Designing a minibinder against a methionyl-tRNA formyltransferase-like protein

The target is a methionyl-tRNA formyltransferase-like protein from Gammaproteobacteria, or possibly one domain of it. The site combines strands, loops and helices, with a mixture of charged, polar and nonpolar side chains. All structures and binding effects described here are computed, and none has been measured.

Target sequence: MDKLVTILRQATANVDSMYFKLIQYEADDVYRERVYCYELYHQMRCVWDYDDFILNGEVDKAGHPALEGSKVARAKPDFLVHYPGCMLKNDTVIEVKSTNAANGPIKTDLTNLAEFKNKVAYKRAIFLIYGSGFSNKYWIDKVSSIAKKVEQSATIELWRHHTCSVPAEFLGNISIGKST

The starting binder, 69 residues with two helices: MTAEELKRLEEKLAEARVRFRAARTEVDNAIDDPTLPRETENAIFERETKAFEAYRRALRELREKLRAQ

Modelled complex:
């Protein structure tokens, strides 16, 4: 099992209910997503043993030198696993959404993931959905449908963190991009 | 905050929620329609994003006014 997968599973298993609970009304999920991501960052830092790379969260984001002058330069993914200033060490980009997320914001996140892989040479991209709403099949289908609307092509990993204090699970690879 | 002001904010929030849910349904219906022109599809997604942002703002405004009491 690779180190990042181990870290992600351990960290998500430690995200307790007070950082996880979704309010049924959709506007609260934006606040909850930031709270969730701060706790996930903390928990990943607590178990971080991926020594060749650093983890950047939302509060650590600065302009990426390789992105200056592009649309990607204004993107702020929720997490980056990299070594600043070294393009060969752009390991993983992660975007997070709750199960209350709107379709437009999901499309924006998938666009960002594809651009980081294609334009910034990130080796891996993860879309992490957290919350109890809808089945795993629903999310695979919905994310796949939205992904076909994105112009750039990439393959990403879809992950689901269904239940607080339980590890997130890998749902499969999703092909981003319009069919050729 | 007066009772009239609270009711106004609650009505604004309720209206924003209805508009957002309608916009989300429009995207959900359009997502698998291969006949939609690209510009139309982009406009539908943009309307949902703007409606979602308006709903979030209405909720934050209400919460901020309640906290100030």
């Amino acid at each position: 099992m690779d180190k990042l997968v181990t870290i992600l599973r351990q960290a998500t298993a430690n995200v307790d209910s007070m950082y996880f609970k979704l309010i049924q009304y959709e506007a609260d999920d934006v606040y909850r997503e930031r709270v969730y991501c701060y706790e996930l960052y903390h928990q990943m830092r607590c178990v971080w043993d991926y020594d060749d790379f650093i983890l950047n969260g939302e509060v650590d984001k600065a302009g990426h030198p390789a992105l200056e002058g592009s649309k990607v330069a204004r993107a702020k993914p929720d997490f980056l696993v990299h070594y600043p200033g070294c393009m060969l060490k752009n390991d993983t980009v992660i975007e997070v959404k709750s199960t209350n997320a709107a379709n437009g914001p999901i499309k924006t996140d998938l666009t960002n993931l594809a651009e980081f892989k294609n334009k910034v040479a990130y080796k891996r991209a993860i879309f992490l959905i957290y919350g109890s709403g809808f089945s795993n099949k629903y999310w695979i289908d919905k994310v796949s449908s939205i992904a076909k609307k994105v112009e750039q092509s990439a393959t990403i990993e879809l992950w689901r963190h269904h239940t607080c204090s339980v590890p997130a699970e890998f749902l499969g690879n999703i092909s981003i991009g319009k069919s050729t | 905050m007066t009772a009239e002001e609270l009711k106004r904010l609650e009505e604004k929030l309720a209206e924003a929620r209805v508009r957002f849910r309608a916009a989300r349904t429009e995207v959900d219906n359009a997502i698998d329609d291969p006949t939609l022109p690209r510009e139309t599809e982009n406009a539908i997604f943009e309307r949902e994003t703007k409606a979602f942002e308006a709903y979030r703002r209405a909720l934050r405004e209400l919460r901020e006014k309640l906290r100030a009491q």

The site takes in the target's strand and loop region from I23 to R32, a loop and helix from N100 to K107, and a stretch from Y138 to E151. Each trial makes a replacement in the current lead, the best design so far, and is compared with it.

1. What does T49A do in the binder's second helix? It is predicted to destabilize the complex greatly. T49 only grazes the target's G104 and P105, yet with alanine the binder has no reliable placement. Such light contact does not explain so large an effect, and the starting design remains the current lead.

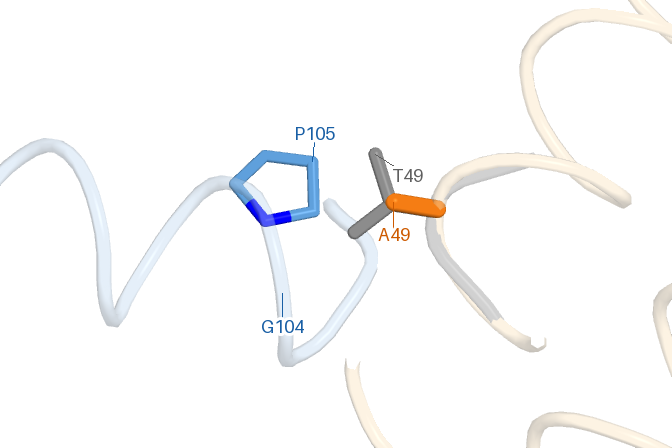
T49A near the target's G104 and P105, with the old side chain gray, the new one orange and target residues blue, as in all the close-ups. Throughout, dashed lines are the polar contacts of just the one model drawn; the discussion ignores those that don't recur across predictions.

2. How does F45K, one turn earlier in that helix, fare? The replacement is predicted to be strongly deleterious. The binder's F45 rests against the target's N103 and K107, whereas the lysine variant finds no dependable binding position. Giving up a flat nonpolar ring and putting a positive charge near K107 may both contribute. F45 stays.

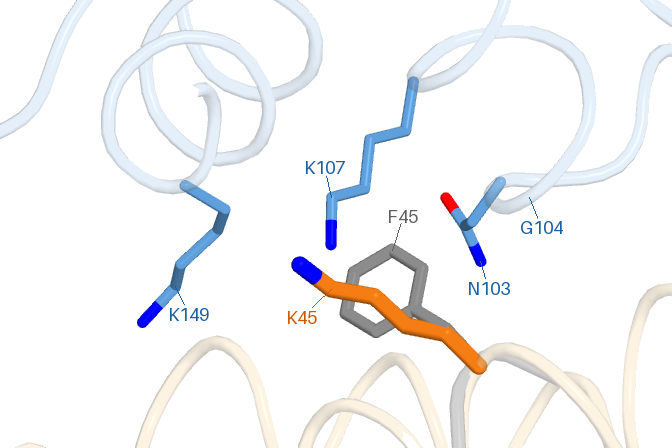
F45K with the target's N103, G104, K107 and K149.

3. What follows from D28N in the binder's first helix? This is predicted to stabilize the complex. The aspartate forms a hydrogen bond with the target's N103 and a salt bridge with its K142, and asparagine hydrogen-bonds to both. Elsewhere, the binder's R21 gains a salt bridge to target E26, while its F45 and F52 gain packing on target I146 and A27, respectively. A neutral amide may keep the polar links at a lower cost of shedding water. The D28N design becomes the current lead.

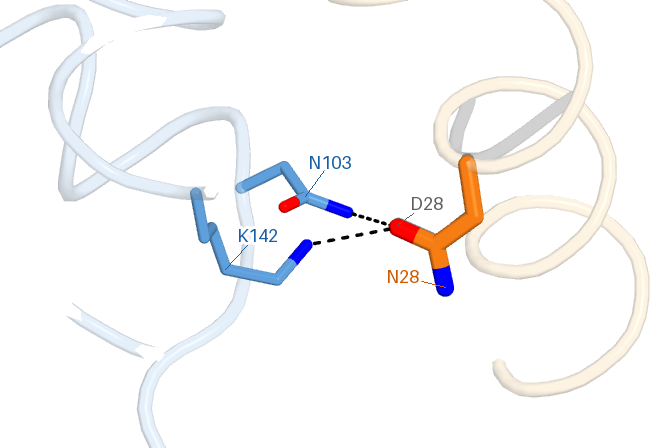
D28N with the target's N103 and K142.

4. What is the effect of F52L in the second helix? A large destabilization of the complex is predicted. The binder's F52 lies across the target's A27, V30, A102 and P105, bridging separate segments of the site. With leucine, the arrangement of the two proteins becomes uncertain. Leucine is also hydrophobic, but probably lacks the breadth to cover this patch, and F52 is kept.

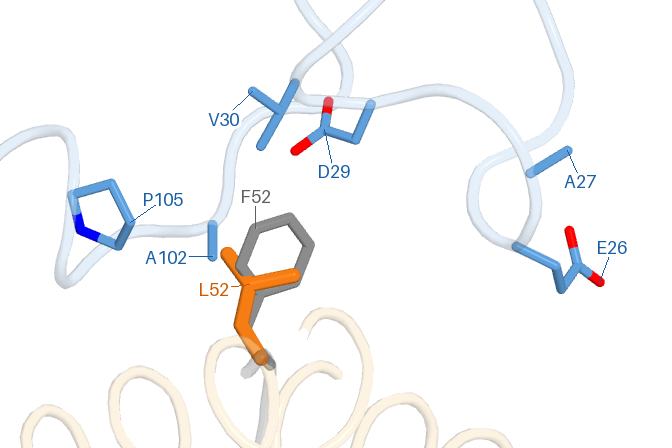
F52L with the target's E26, A27, D29, V30, A102 and P105.

5. How does the complex respond to I31N in the first helix? The replacement is predicted to destabilize it severely. In the current lead, the binder's I31 makes a hydrophobic contact with the target's I146, and the asparagine variant cannot be placed with confidence. A polar amide is likely a poor partner for that hydrocarbon surface. I31 remains.

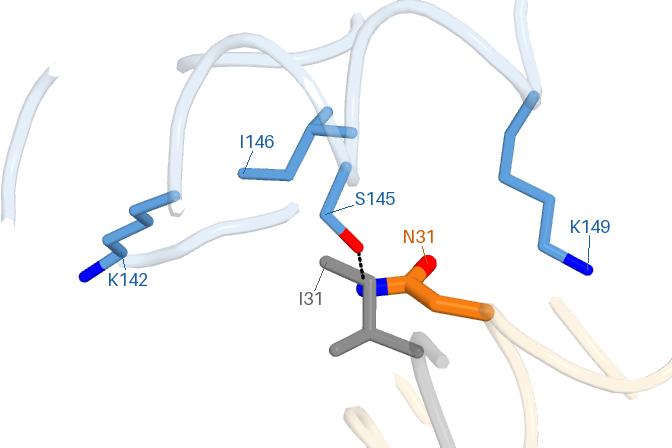
I31N with the target's K142, S145, I146 and K149.

6. What comes of reversing a charge with R38E, early in the second helix? It is predicted to be highly deleterious. The binder's R38 lies against the target's K178, a like charge, so glutamate might seem the better match, yet no reliable complex emerges. That contact does not account for the result. The target's E151, which pairs with R38 in the starting design, may repel the new acid. Arginine is retained.

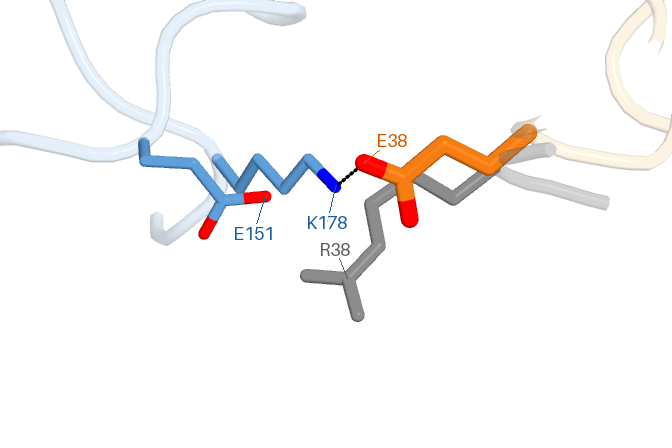
R38E with the target's E151 and K178.

7. What happens with D32S in the first helix? The change is predicted to be beneficial. Neither aspartate nor serine keeps a steady contact with the target, and elsewhere the binder's L59 loses its packing on target D28. The contacts offer no explanation for the gain. The current lead is now D28N/D32S.

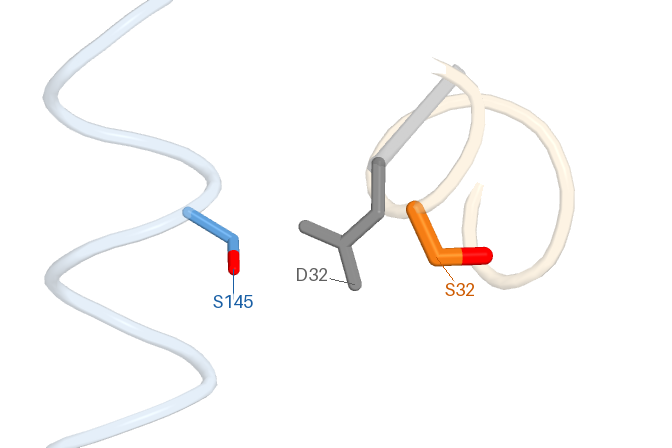
D32S with the target's S145.

8. How does T49A fare in this new background? Again it is predicted to destabilize the complex greatly. The binder's T49 now just brushes the target's G104, and alanine leaves the binding position unresolved. The repeat suggests that threonine matters, though its contacts still do not show why. It stays.

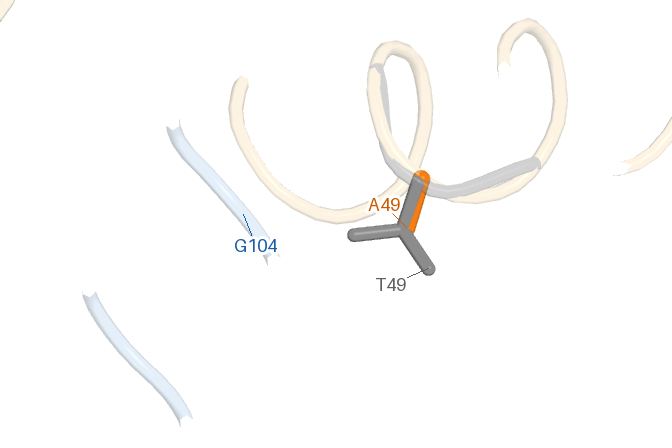
T49A with the target's G104.

9. What does L59W do, farther along the second helix? The predicted effect is strongly deleterious. The binder's L59 fits against the target's Y25 and A27, while the tryptophan variant has no trustworthy placement. The large, rigid indole may need more room than this spot offers. Leucine is kept.

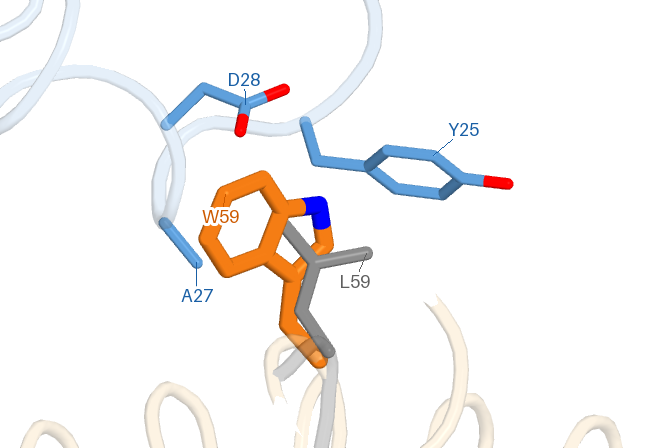
L59W with the target's Y25, A27 and D28.

10. What results from E48L in the second helix? It is predicted to destabilize the complex severely. The binder's E48 lies against the target's A102 and N103 and hydrogen-bonds to the N103 side chain and the backbone of N103 and G104. With leucine, no convincing arrangement is found. Backbone amides at the start of a helix are good partners for a carboxylate, and a hydrocarbon cannot accept their hydrogen bonds, which probably explains the loss. E48 remains.

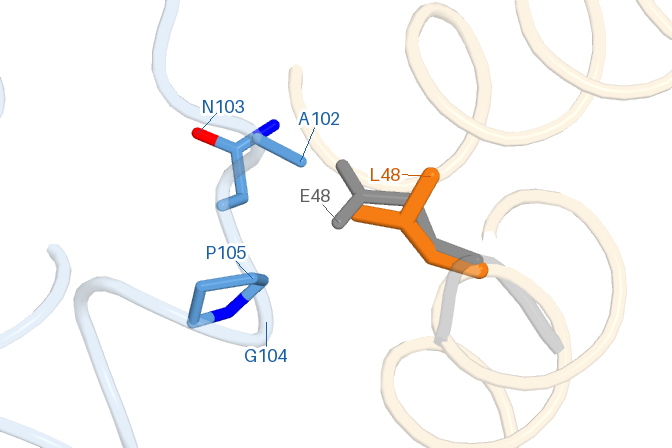
E48L with the target's A102, N103, G104 and P105.

11. How does R56K, which preserves a positive charge in the second helix, compare? It is predicted to be deleterious. The binder's R56 contacts the target's A27 and V30, but lysine keeps only A27, although binder L59 regains contact with target D28. Arginine's reach and flat end seem to supply packing that charge alone cannot replace. The current lead is unchanged.

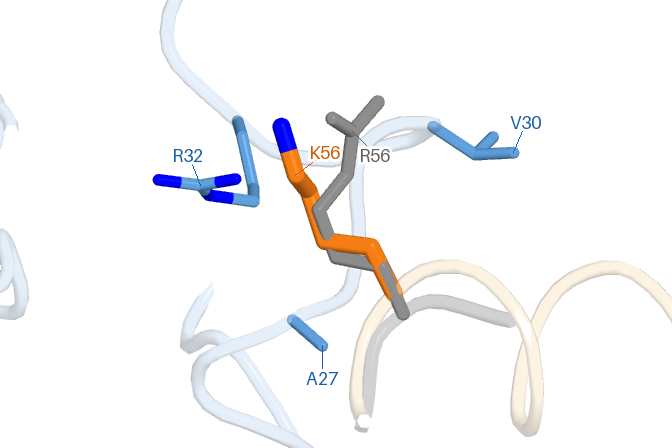
R56K with the target's A27, V30 and R32.

12. What is the outcome of R63N, near the end of the second helix? The replacement is predicted to destabilize the complex. The binder's R63 forms a salt bridge with the target's D28, whereas the short, neutral asparagine only skims target Y25. The binder's L59 also loses its packing on Y25. Losing both the ion pair and that packing is a plausible cause, and R63 stays.

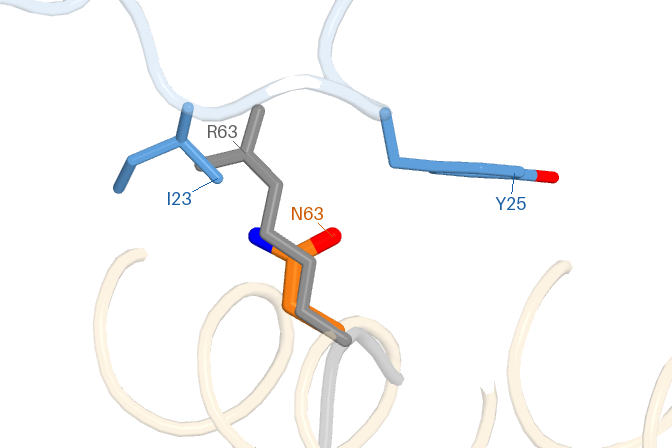
R63N with the target's I23 and Y25.

13. What does E48T do? This replacement is predicted to be strongly deleterious. The binder's glutamate packs on target A102 and N103 and hydrogen-bonds to N103 and G104, while threonine gives no dependable complex. Threonine is polar, but short and uncharged. Taken with E48L, this suggests that the position needs glutamate's reach, its carboxylate or both, and E48 is kept.

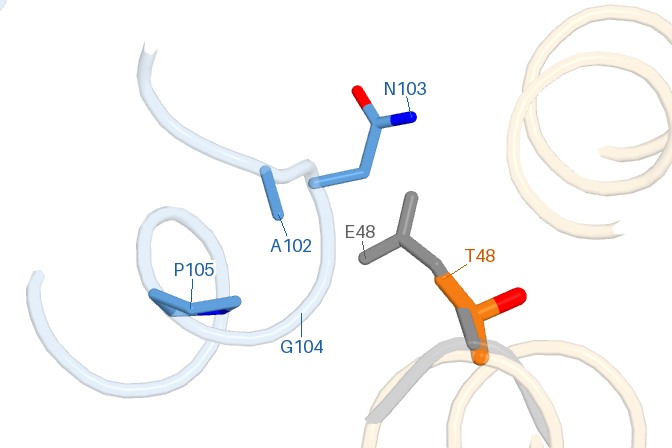
E48T with the target's A102, N103, G104 and P105.

14. How does R17N in the first helix affect the complex? A large destabilization is predicted. The binder's R17 hydrogen-bonds to the backbone of target Q24 and forms a salt bridge with target E26. Asparagine makes no lasting contact, and the binder's L13 also loses its packing on target Y25. The long, positive side chain appears to tether this end of the helix, and it is retained.

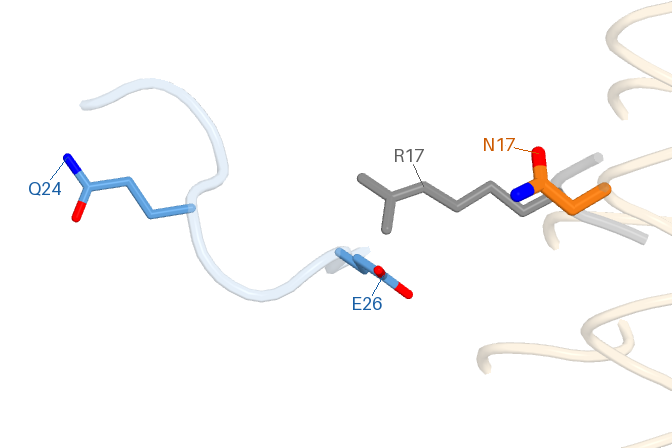
R17N with the target's Q24 and E26.

15. What comes of adding a hydroxyl with F45Y? It is predicted to be highly deleterious. The binder's F45 now sits among the target's N103, K107, I146 and K149, and with tyrosine the binder's position becomes uncertain. The hydroxyl may crowd this space or be buried without a partner. Both lysine and tyrosine bring a polar tip, suggesting that a wholly nonpolar ring suits the spot. F45 remains.

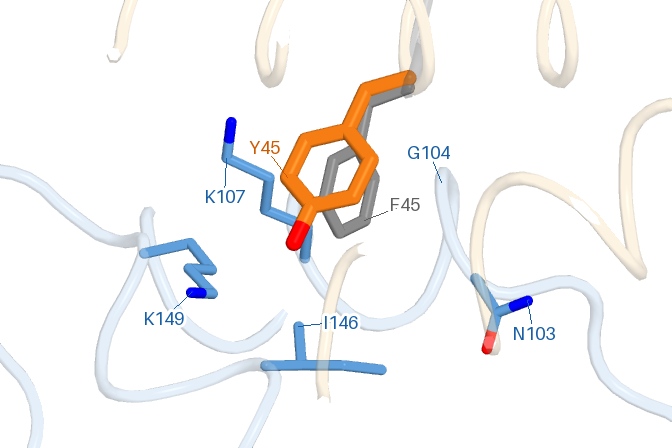
F45Y with the target's N103, G104, K107, I146 and K149.

16. How does R38E fare in the D28N/D32S design? Once more, it is predicted to destabilize the complex greatly. Here the binder's R38 forms a salt bridge with the target's E151 while still lying against its K178. The glutamate variant has no reliable placement. Turning attraction to E151 into repulsion probably outweighs any benefit near K178, so R38 stays.

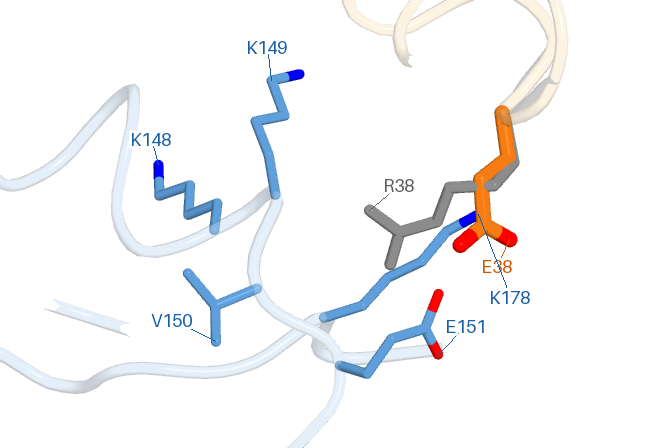
R38E with the target's K148, K149, V150, E151 and K178.

17. What happens with T49D? The replacement is predicted to be strongly deleterious. The binder's T49 has only a glancing contact with target G104, and aspartate leaves the complex poorly defined. Like alanine, it lacks threonine's branched shape and hydroxyl, but the contacts do not reveal whether either feature is responsible. Threonine is kept.

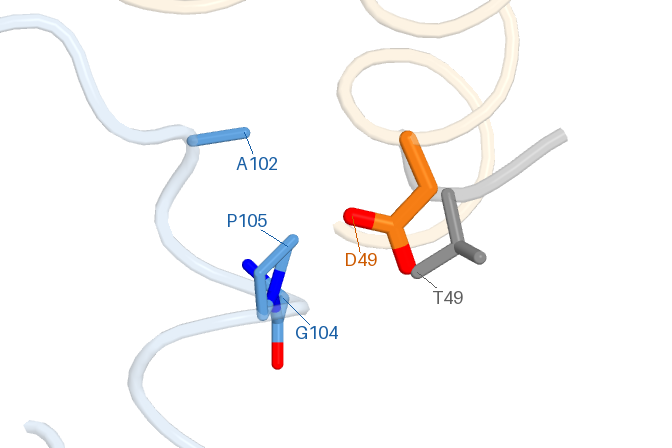
T49D with the target's A102, G104 and P105.

18. What is the effect of V27S in the first helix? It is predicted to stabilize the complex. The binder's V27 rests on the target's N103, whereas serine hydrogen-bonds to it, and the binder shifts position. Its R24 gains hydrogen bonds to the backbone of target N100 and A101, and its I31 gains packing on N103. In exchange, binder F20 leaves target A102, and binder E48 loses its packing and side-chain hydrogen bond with N103. A small hydroxyl seems to suit the target's amide, though the rearrangement may share the credit. V27S is carried forward.

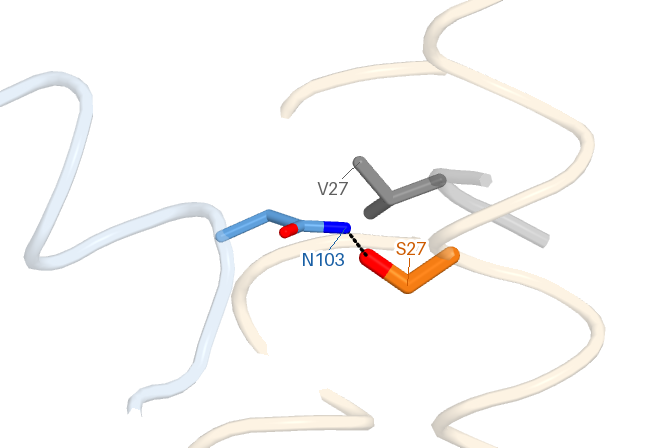
V27S with the target's N103.

The best design overall is V27S/D28N/D32S. Its modelled interface is confident, and it is predicted to form a far more stable complex than the starting binder.

Final sequence: MTAEELKRLEEKLAEARVRFRAARTESNNAISDPTLPRETENAIFERETKAFEAYRRALRELREKLRAQ

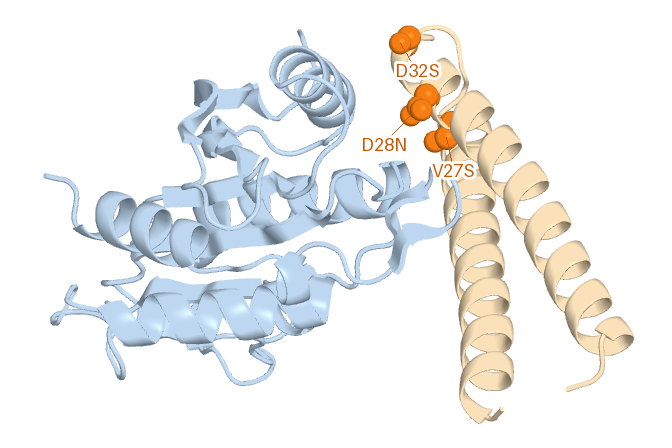
The whole final complex, with the target pale blue, the binder pale orange and the side chains that differ from the start as orange spheres.

The predictions favor a binder that surrounds the target's N103 with hydrogen-bonding partners: serine at 27, asparagine at 28, which also reaches target K142, and glutamate at 48 for the N103 backbone. Serine is preferred to aspartate at binder position 32, and threonine to alanine or aspartate at 49, for reasons the contacts leave open.

Around this polar center, they favor nonpolar side chains of the right size. In the final model, the binder's I31 meets target N103, K142 and I146, its F45 meets N103, G104 and K149, its F52 meets N100, and its L59 meets I23, Y25 and V30. Arginines suit the margins, with binder R17 pairing with target E26 and D28, R38 with E151, and R56 and R63 lying against V30 and I23, respectively.

The changes to avoid, all tried before the binder's shift in position, are polar groups at binder positions 31 and 45, leucine or threonine at 48, a smaller side chain at 52, a bulkier one at 59, an acid at 38, and shorter substitutes for the arginines at 17, 56 and 63.